Swapping side chains on a minibinder for a biotin/lipoyl-containing protein

The binder covers a patch of loops and short strands on a biotin/lipoyl-containing protein from Marinilabiliaceae, where prolines and aromatic rings lie among charged side chains. Nothing here is measured: structures and effects on binding alike are model predictions.

Target sequence: MSKDKDLVGFRVQSLEYQTKLTKKFANRQAWKEPNPLEIRSYIPGTIIDIQVEVGQVLKEGDNVLVLQAMKMLNQITMPFDAKVKEIHIKEGDRVPKNELMILLEE

Starting binder, 91 residues: SPEERRRRFRRIIRILRKIVRLLKRIARILKKRSKGKHEFYFMMADNFFDFADEVFDRLDGGDVSDDETERMIQKIIKAIRYIIKILKIIQ

Predicted structure:
């Protein structure tokens, strides 16, 4: 299949049949359970300050990083208790929306 | 019995839908009051709301075994717990 197998069969009289296959495949892709241990950017912006280190144990509300978007400094804090496993960003980085910035572990 | 188990699941799913709808209403109220603050937490909550909706859609399709239904119910309950934690931070 060269590009998109789901396009095969649009000439089938039952459009519902092919539409169901396409939705089912797309739903498997969108079926990704959110990972609460991933701190991701909610908006494109610049990393101004990284306030944590790998291996640091943090509690809900502890400061993590500052993300600048459109002249606003956005303080990101811990959503719950966790330990910093990986830091994927550096101060000065420009991040797009939904970029993994910090990976946590329990 | 399997029929009692399925009846219990349907009842639980109905309750979970009501809880998710209530939490969505609370999140909308909080978002209006925040005037653009806490966008990180609202994005996290929206991800869990979207996930719960996808699970409900799958359960509505009727292609799910009783054991998988139980696992999906637990995933929705977990999502609800995270949503509640997130909304408490915002308030």
């Amino acid at each position: 299949m060269s590009k998109d197998k789901d396009l095969v069969g649009f000439r089938v009289q039952s459009l519902e049949y092919q539409t169901k296959l396409t939705k089912k495949f797309a739903n498997r892709q969108a079926w990704k359970e959110p990972n609460p241990l991933e701190i991701r950017s909610y908006i494109p912006g610049t990393i101004i300050d990284i306030q944590v280190e790998v291996g640091q144990v943090l509690k809900e509300g502890d400061n993590v990083l500052v993300l600048q978007a459109m002249k606003m400094l956005n303080q990101i804090t811990m959503p719950f208790d966790a330990k910093v496993k990986e830091i994927h960003i550096k101060e000065g980085d420009r991040v797009p929306k939904n970029e993994l910035m910090i990976l946590l572990e329990e | 019995s399997p029929e009692e188990r399925r009846r219990r699941f349907r009842r639980i799913i109905r309750i979970l839908r009501k809880i998710v709808r209530l939490l969505k209403r609370i999140a909308r109220i909080l978002k209006k009051r925040s005037k653009g603050k806490h966008e990180f937490y609202f994005m996290m909550a929206d991800n869990f709301f979207d996930f719960a909706d996808e699970v409900f859609d799958r359960l509505d399709g009727g292609d799910v075994s009783d054991d998988e239904t139980e696992r999906m119910i637990q995933k929705i309950i977990k999502a609800i717990r995270y949503i509640i934690k997130i909304l408490k931070i915002i308030q």

The binder meets this surface with its second helix (interface positions 39 to 58) and its third (72 to 89). Every swap is in the binder, and each mutant is made from, and compared with, the best design so far.

The first mutant is E39->L + K75->L + Y82->F, and predicted affinity falls sharply. E39 lay against target Y42, K75 formed a salt bridge with target E33, and Y82 rested on target P36 and F80. All three swaps remove polar groups, and the lost bridge may matter, but the mutant cannot be placed reliably on the target.

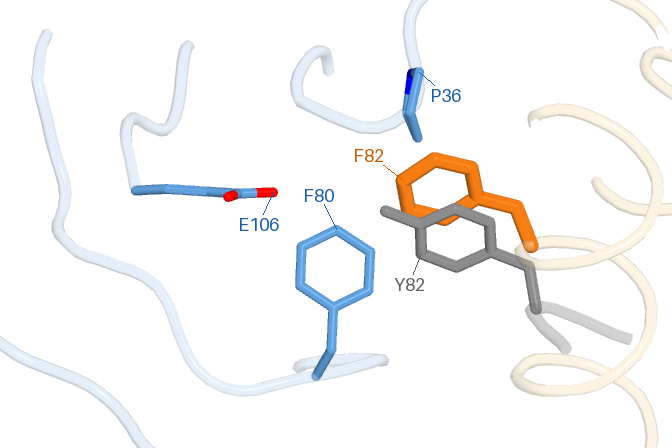
Y82->F beside target P36, F80 and E106, with the old side chain gray, the new one orange and target residues blue. These views use one predicted model apiece and draw its polar contacts as dashes; the text counts only contacts that most of the models share.

With K85->M + I89->Y, predicted affinity falls. M85 settles on target F80, which the lysine only grazed. Y89 keeps the isoleucine's contacts with target E60 and P79, reaches G61 and hydrogen bonds to T77. These added contacts do not explain the decline.

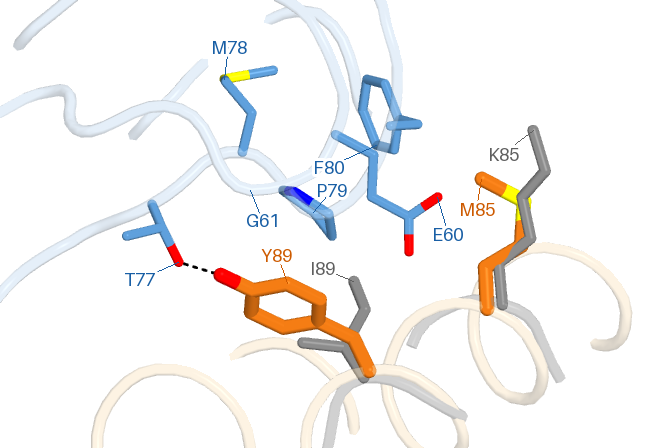
I89->Y and K85->M with target E60, T77, P79 and F80.

F48->H + I89->K also lowers predicted affinity. F48 covered target P34 and P36, while I89 met target E60 and P79. Both replacements are more polar and may cover proline rings less well, though no dependable pose emerges to show this.

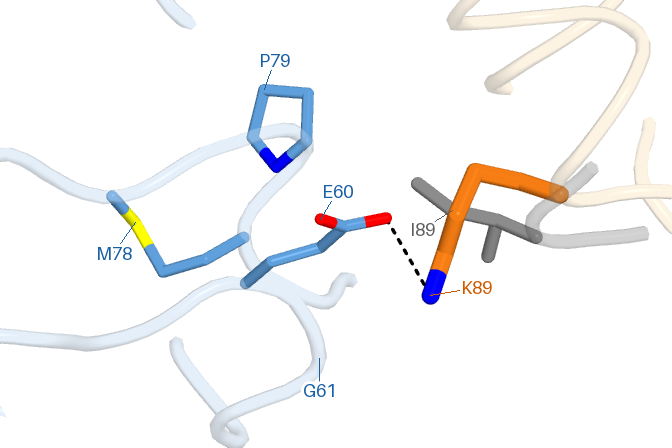
I89->K near target E60, G61, M78 and P79.

For F40->I + E54->M, predicted affinity drops. On the second helix, F40 nestled among target I39, Y42 and I76, and E54 leaned on target A30 and W31. Isoleucine is shorter than phenylalanine and branches near the backbone, so it may fit poorly, but the new arrangement is uncertain.

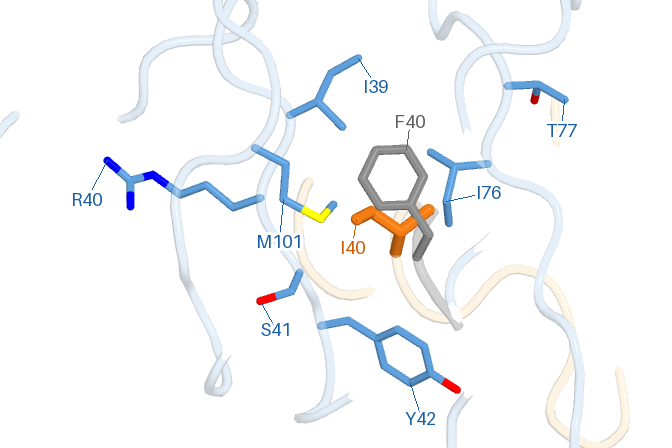
F40->I among target I39, Y42 and I76.

F51->L + K78->L brings a steep fall in predicted affinity and no trustworthy pose. F51 lay over target E33 and P34, while K78 just brushed E33. Aromatic faces stack well on proline, so losing the ring is a plausible cost, though the lysine's charge goes too.

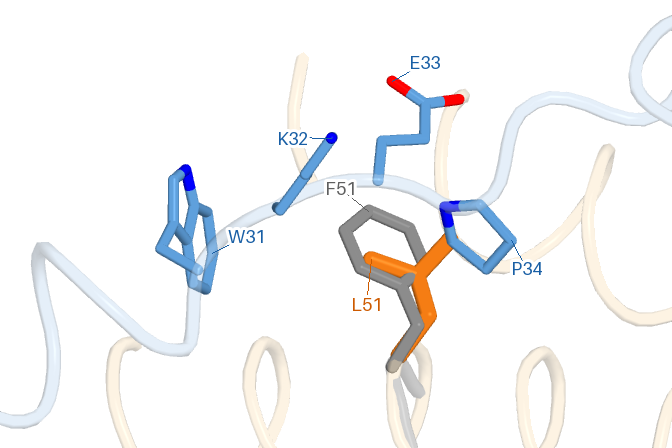
F51->L, laid onto the earlier design's pose, near target W31, E33 and P34.

With F40->I + E54->I, predicted affinity falls a long way, and the binder's placement is unresolved. This mutant differs from the earlier F40->I pair only at position 54, formerly against target A30 and W31. Isoleucine seems to suit that spot less than methionine, perhaps because its branching is less comfortable in a helix.

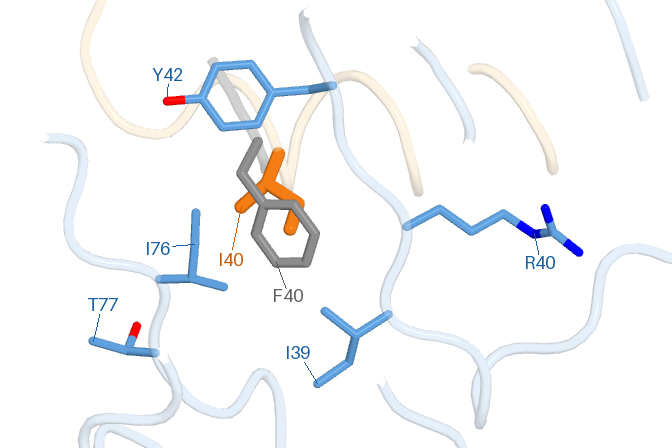
F40->I with target I39, R40, Y42, I76 and T77.

E39->Q + F40->L leaves predicted affinity about level. Q39 lies on target Y42 as the glutamate did, suggesting that this contact needs no charge. L40 loses target I39 but keeps Y42 and I76, so a ring appears dispensable here. The starting design remains the best so far.

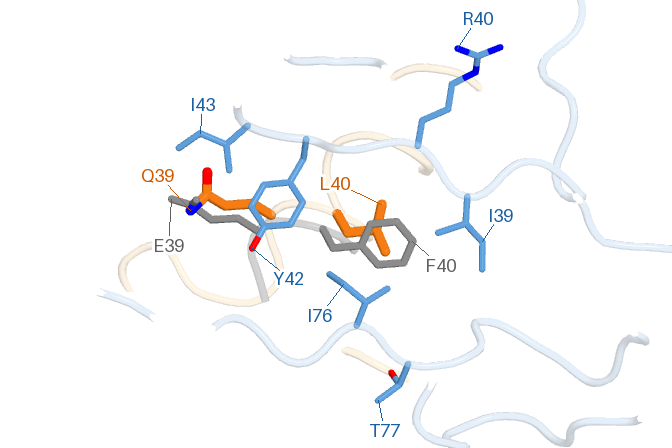
F40->L and E39->Q beside target I39, Y42 and I76.

Predicted affinity plunges with M43->A + E54->P + K75->E, and no convincing complex forms in the model. Alanine removes most of the side chain that met target S41 and Y42, proline tends to disrupt a helix, and E75 puts a negative charge where lysine paired with target E33. Any of these could contribute.

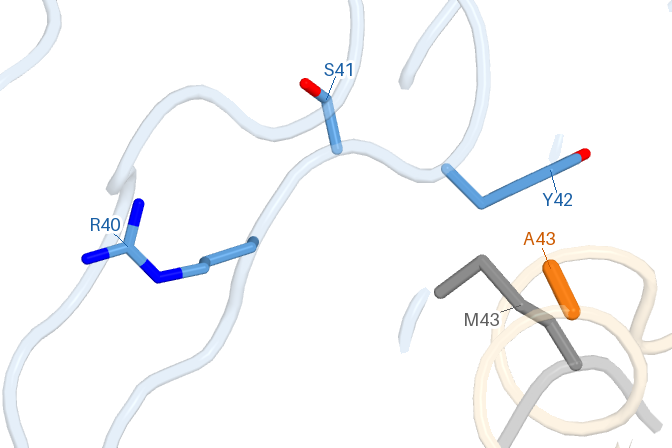
M43->A next to target R40, S41 and Y42.

F48->M + E54->V + K85->A sends predicted affinity far down. It removes the ring on target P34 and P36, puts a branched residue where glutamate met target A30 and W31, and shortens a side chain that skimmed target F80. With the pose in doubt, the effects cannot be separated.

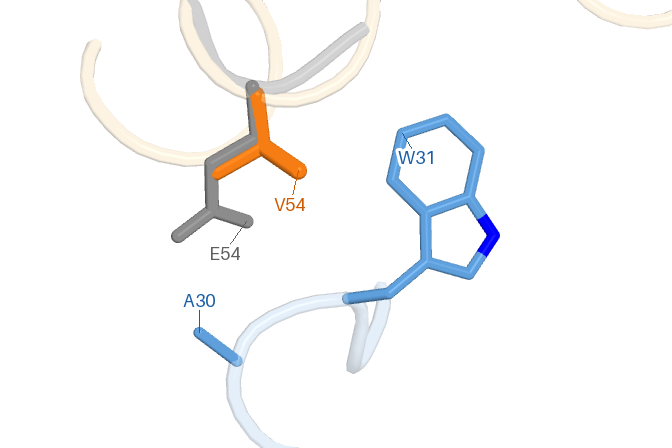
E54->V, laid onto the earlier design's pose, beside target A30 and W31.

For V55->T + Y82->R + I89->K, predicted affinity falls. The old side chains lay on target W31, on P36 and F80, and on E60 and P79, respectively. Each becomes more polar, and the model offers no firm placement from which to judge them individually.

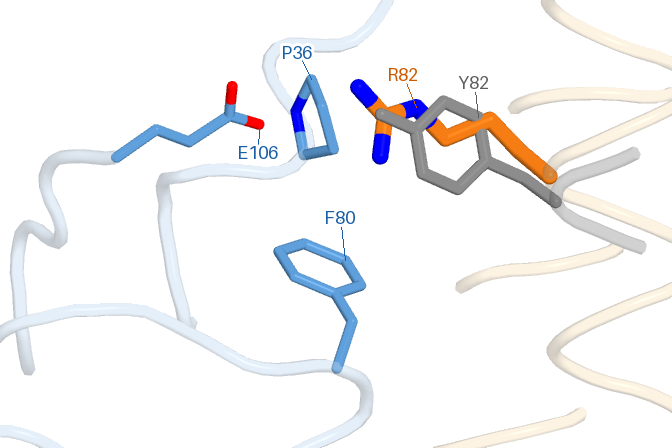
Y82->R near target P36, F80 and E106.

With M43->V + G61->A, predicted affinity rises, and this becomes the best design so far. V43 keeps target Y42 but loses S41, and binder R58 leaves target W31, so the contacts do not account for the gain. Position 61 has no steady partner before or after; alanine may stabilize the second helix, which glycine tends to loosen.

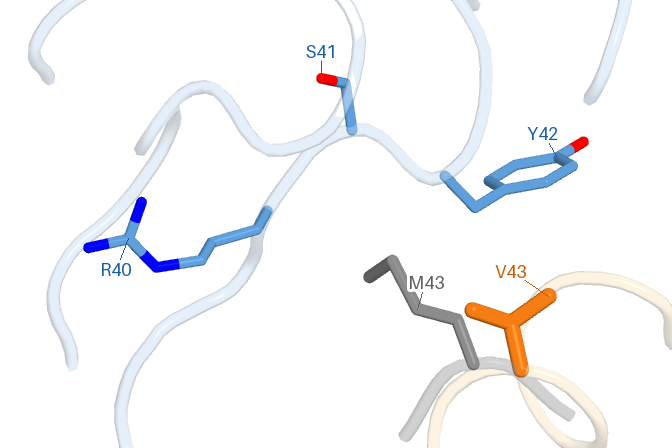
M43->V beside target R40, S41 and Y42.

F40->Y + R58->K makes predicted affinity fall steeply. Y40 holds target Y42 and I76 but loses I39, while neither residue at 58 has a lasting target contact. Leucine lost I39 too without evident harm, so the added hydroxyl, in a largely nonpolar spot, is a likelier suspect.

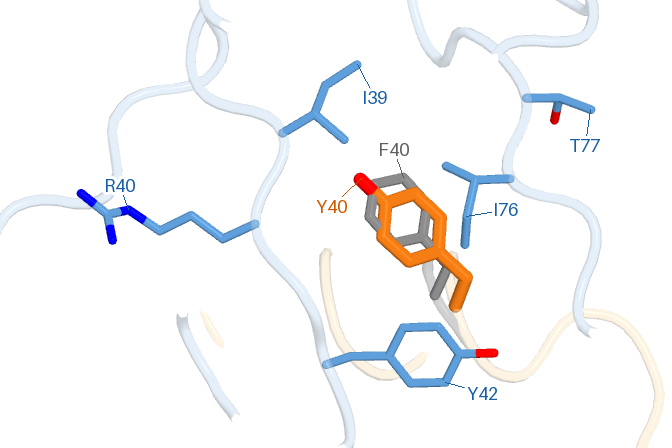
F40->Y among target I39, Y42 and I76.

S34->A + E54->S + Y82->R raises predicted affinity greatly, and all three swaps are kept. A34, in the first helix, stays clear of the target. Where E54 only grazed target K32, S54 hydrogen bonds to target W31 and touches P34. R82 gives up target P36, stays on F80 and forms a salt bridge with E106; arginine's long stem can lie on a ring while its tip meets an acid.

The pose shifts too. Binder M44 reaches target I39, and binder N47 moves from target P34 to P36, bonding to its backbone. Binder Y41 loses its bond to the target T77 backbone, and V43 slips away from target Y42. No single swap can claim the gain, and Y82->R has already appeared in a mutant that fared worse.

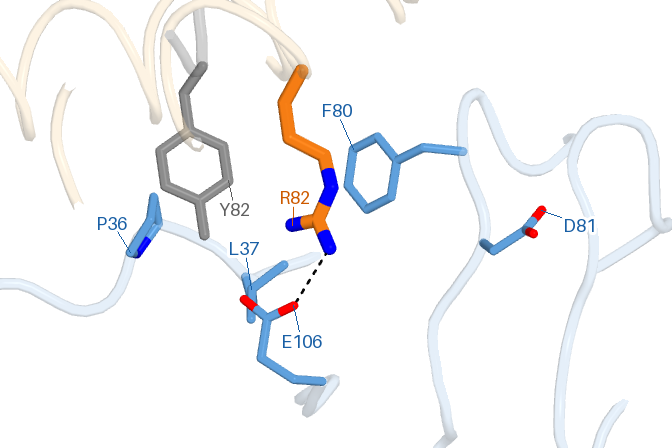
Y82->R with target P36, L37, F80 and E106.

With Y41->M + N47->F + D63->L, predicted affinity falls heavily and the pose becomes unreliable. Y41 bonded to target T77 and lay on P79, while N47 bonded to the backbone of target P36 and E38. Neither replacement can stand in for those polar groups, a likely cost. D63, in a loop, had no steady partner.

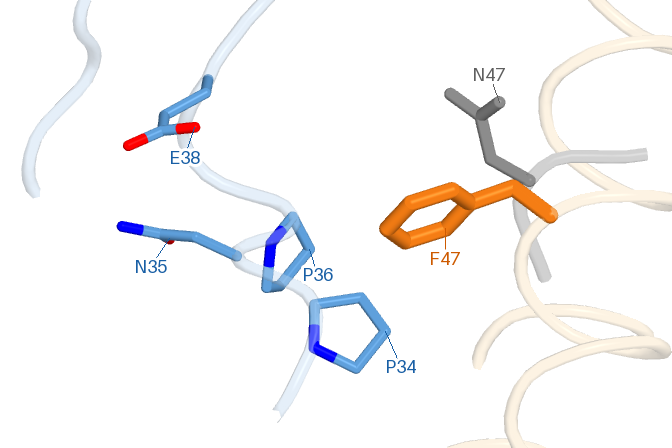
N47->F near target P34, N35, P36 and E38.

F51->Y + S54->D + V55->I lowers predicted affinity. Y51 retains target E33, P34 and P36 and adds a hydrogen bond to E33, while I55 skims target W31 as valine did. D54 still touches target P34 but loses the bond to W31. That loss, or an acid near target E33, may outweigh the new bond.

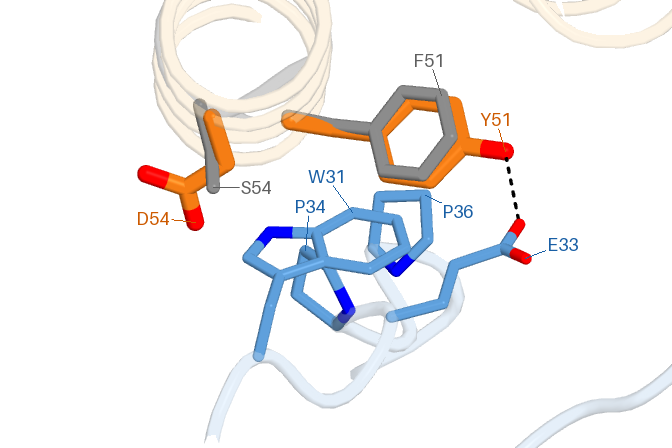
F51->Y and S54->D with target W31, E33, P34 and P36.

Predicted affinity falls with E39->R + A61->R + D63->E. R39 still lies on target Y42 but brings a positive charge close to target K97, probably a repulsion. R61 loses alanine's faint contact with target R28, and position 63 remains unengaged. Binder Y41 regains its backbone bond to target T77, but M44 loses target I39 and P79, and N47 its bond to target P36.

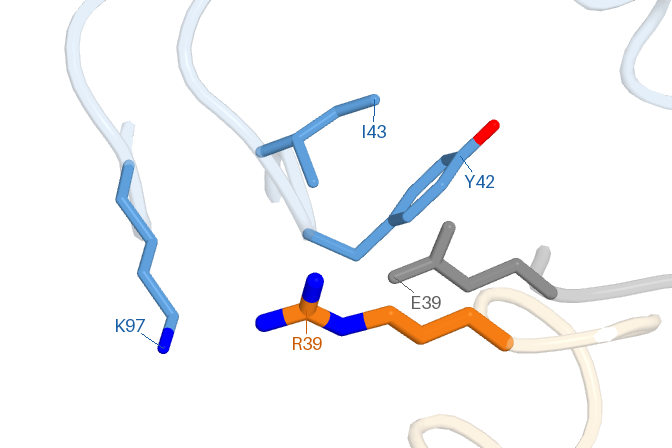
E39->R beside target Y42, I43 and K97.

For V43->M + F48->Q, predicted affinity rises, giving a new best design so far. Valine hardly reached target Y42, whereas the restored methionine spans target R40, S41, Y42 and N98; its length seems useful in the shifted pose. Q48 gives up the ring's contacts with target L37 and F80 but stays on P36 and bonds to its backbone. Binder N47 releases target P36 and E38, while R82 gains target L37 and K85 gains target F80.

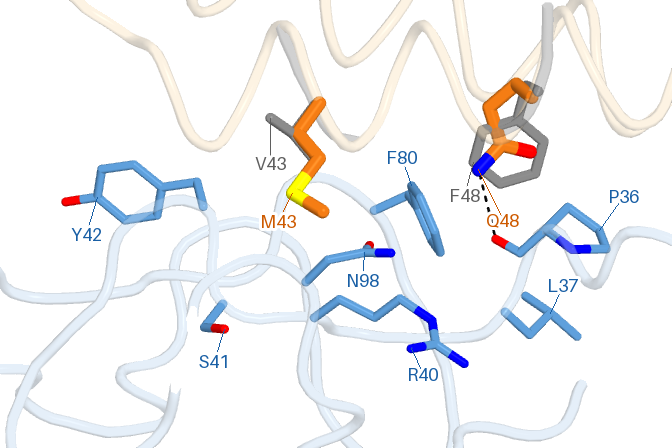
F48->Q and V43->M with target P36, R40, S41, Y42 and N98.

With Q48->M + D50->E, predicted affinity falls. M48 touches target P36 and F80 but loses the backbone hydrogen bond, and E50 only brushes target P34, on which the aspartate sat. Binder R82 and K85 also lose target L37 and F80, respectively. Extra nonpolar contact at 48 apparently does not repay these losses.

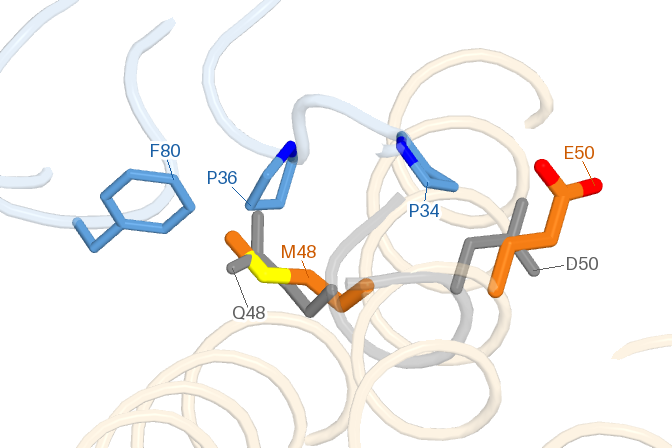
Q48->M and D50->E near target P34, P36 and F80.

The best design overall is therefore the one made by V43->M + F48->Q. With methionine restored at 43, it differs from the start by S34->A + F48->Q + E54->S + G61->A + Y82->R. Its predicted affinity is far higher, and its interface is modelled with confidence.

Final binder: SPEERRRRFRRIIRILRKIVRLLKRIARILKKRAKGKHEFYFMMADNQFDFADSVFDRLDAGDVSDDETERMIQKIIKAIRRIIKILKIIQ

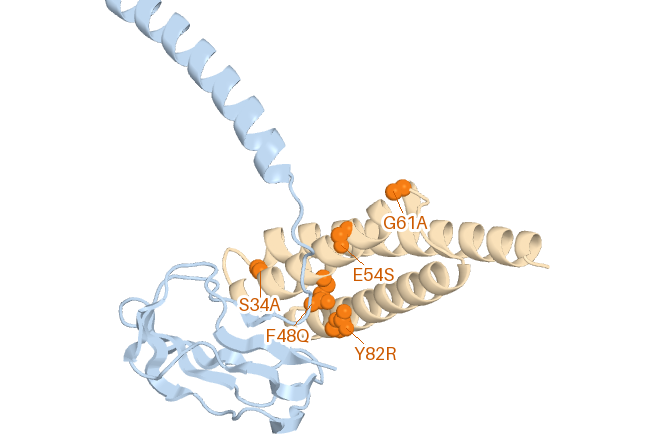
The whole final complex, with the target pale blue, the binder pale orange and side chains that differ from the start as orange spheres.

Since every mutant combines swaps, the preferences at single positions are inferences. The predictions favor nonpolar cover for the target's rings: binder F40, or perhaps leucine, against target I39, Y42 and I76; a long M43 across target R40 to Y42; F51 on target P34 and P36; and M44, I86 and I89 around target P79 and F80.

They also favor well-placed polar groups: binder Y41 bonding to target T77, Q48 to the target P36 backbone, and a small serine at 54 beside target P34. Basic side chains meet the target's acids, with binder R58 pairing with E33, K78 and R82 with E106, and K85 with E60.

Designs fare worse with a positive charge at binder position 39 near target K97, isoleucine or tyrosine at 40, methionine at 48, nonpolar residues or proline at 54, and lysine or tyrosine at 89. Added contacts alone do not ensure higher predicted affinity; the modelled target favors a binder that covers its rings while satisfying the backbone groups and charges around them.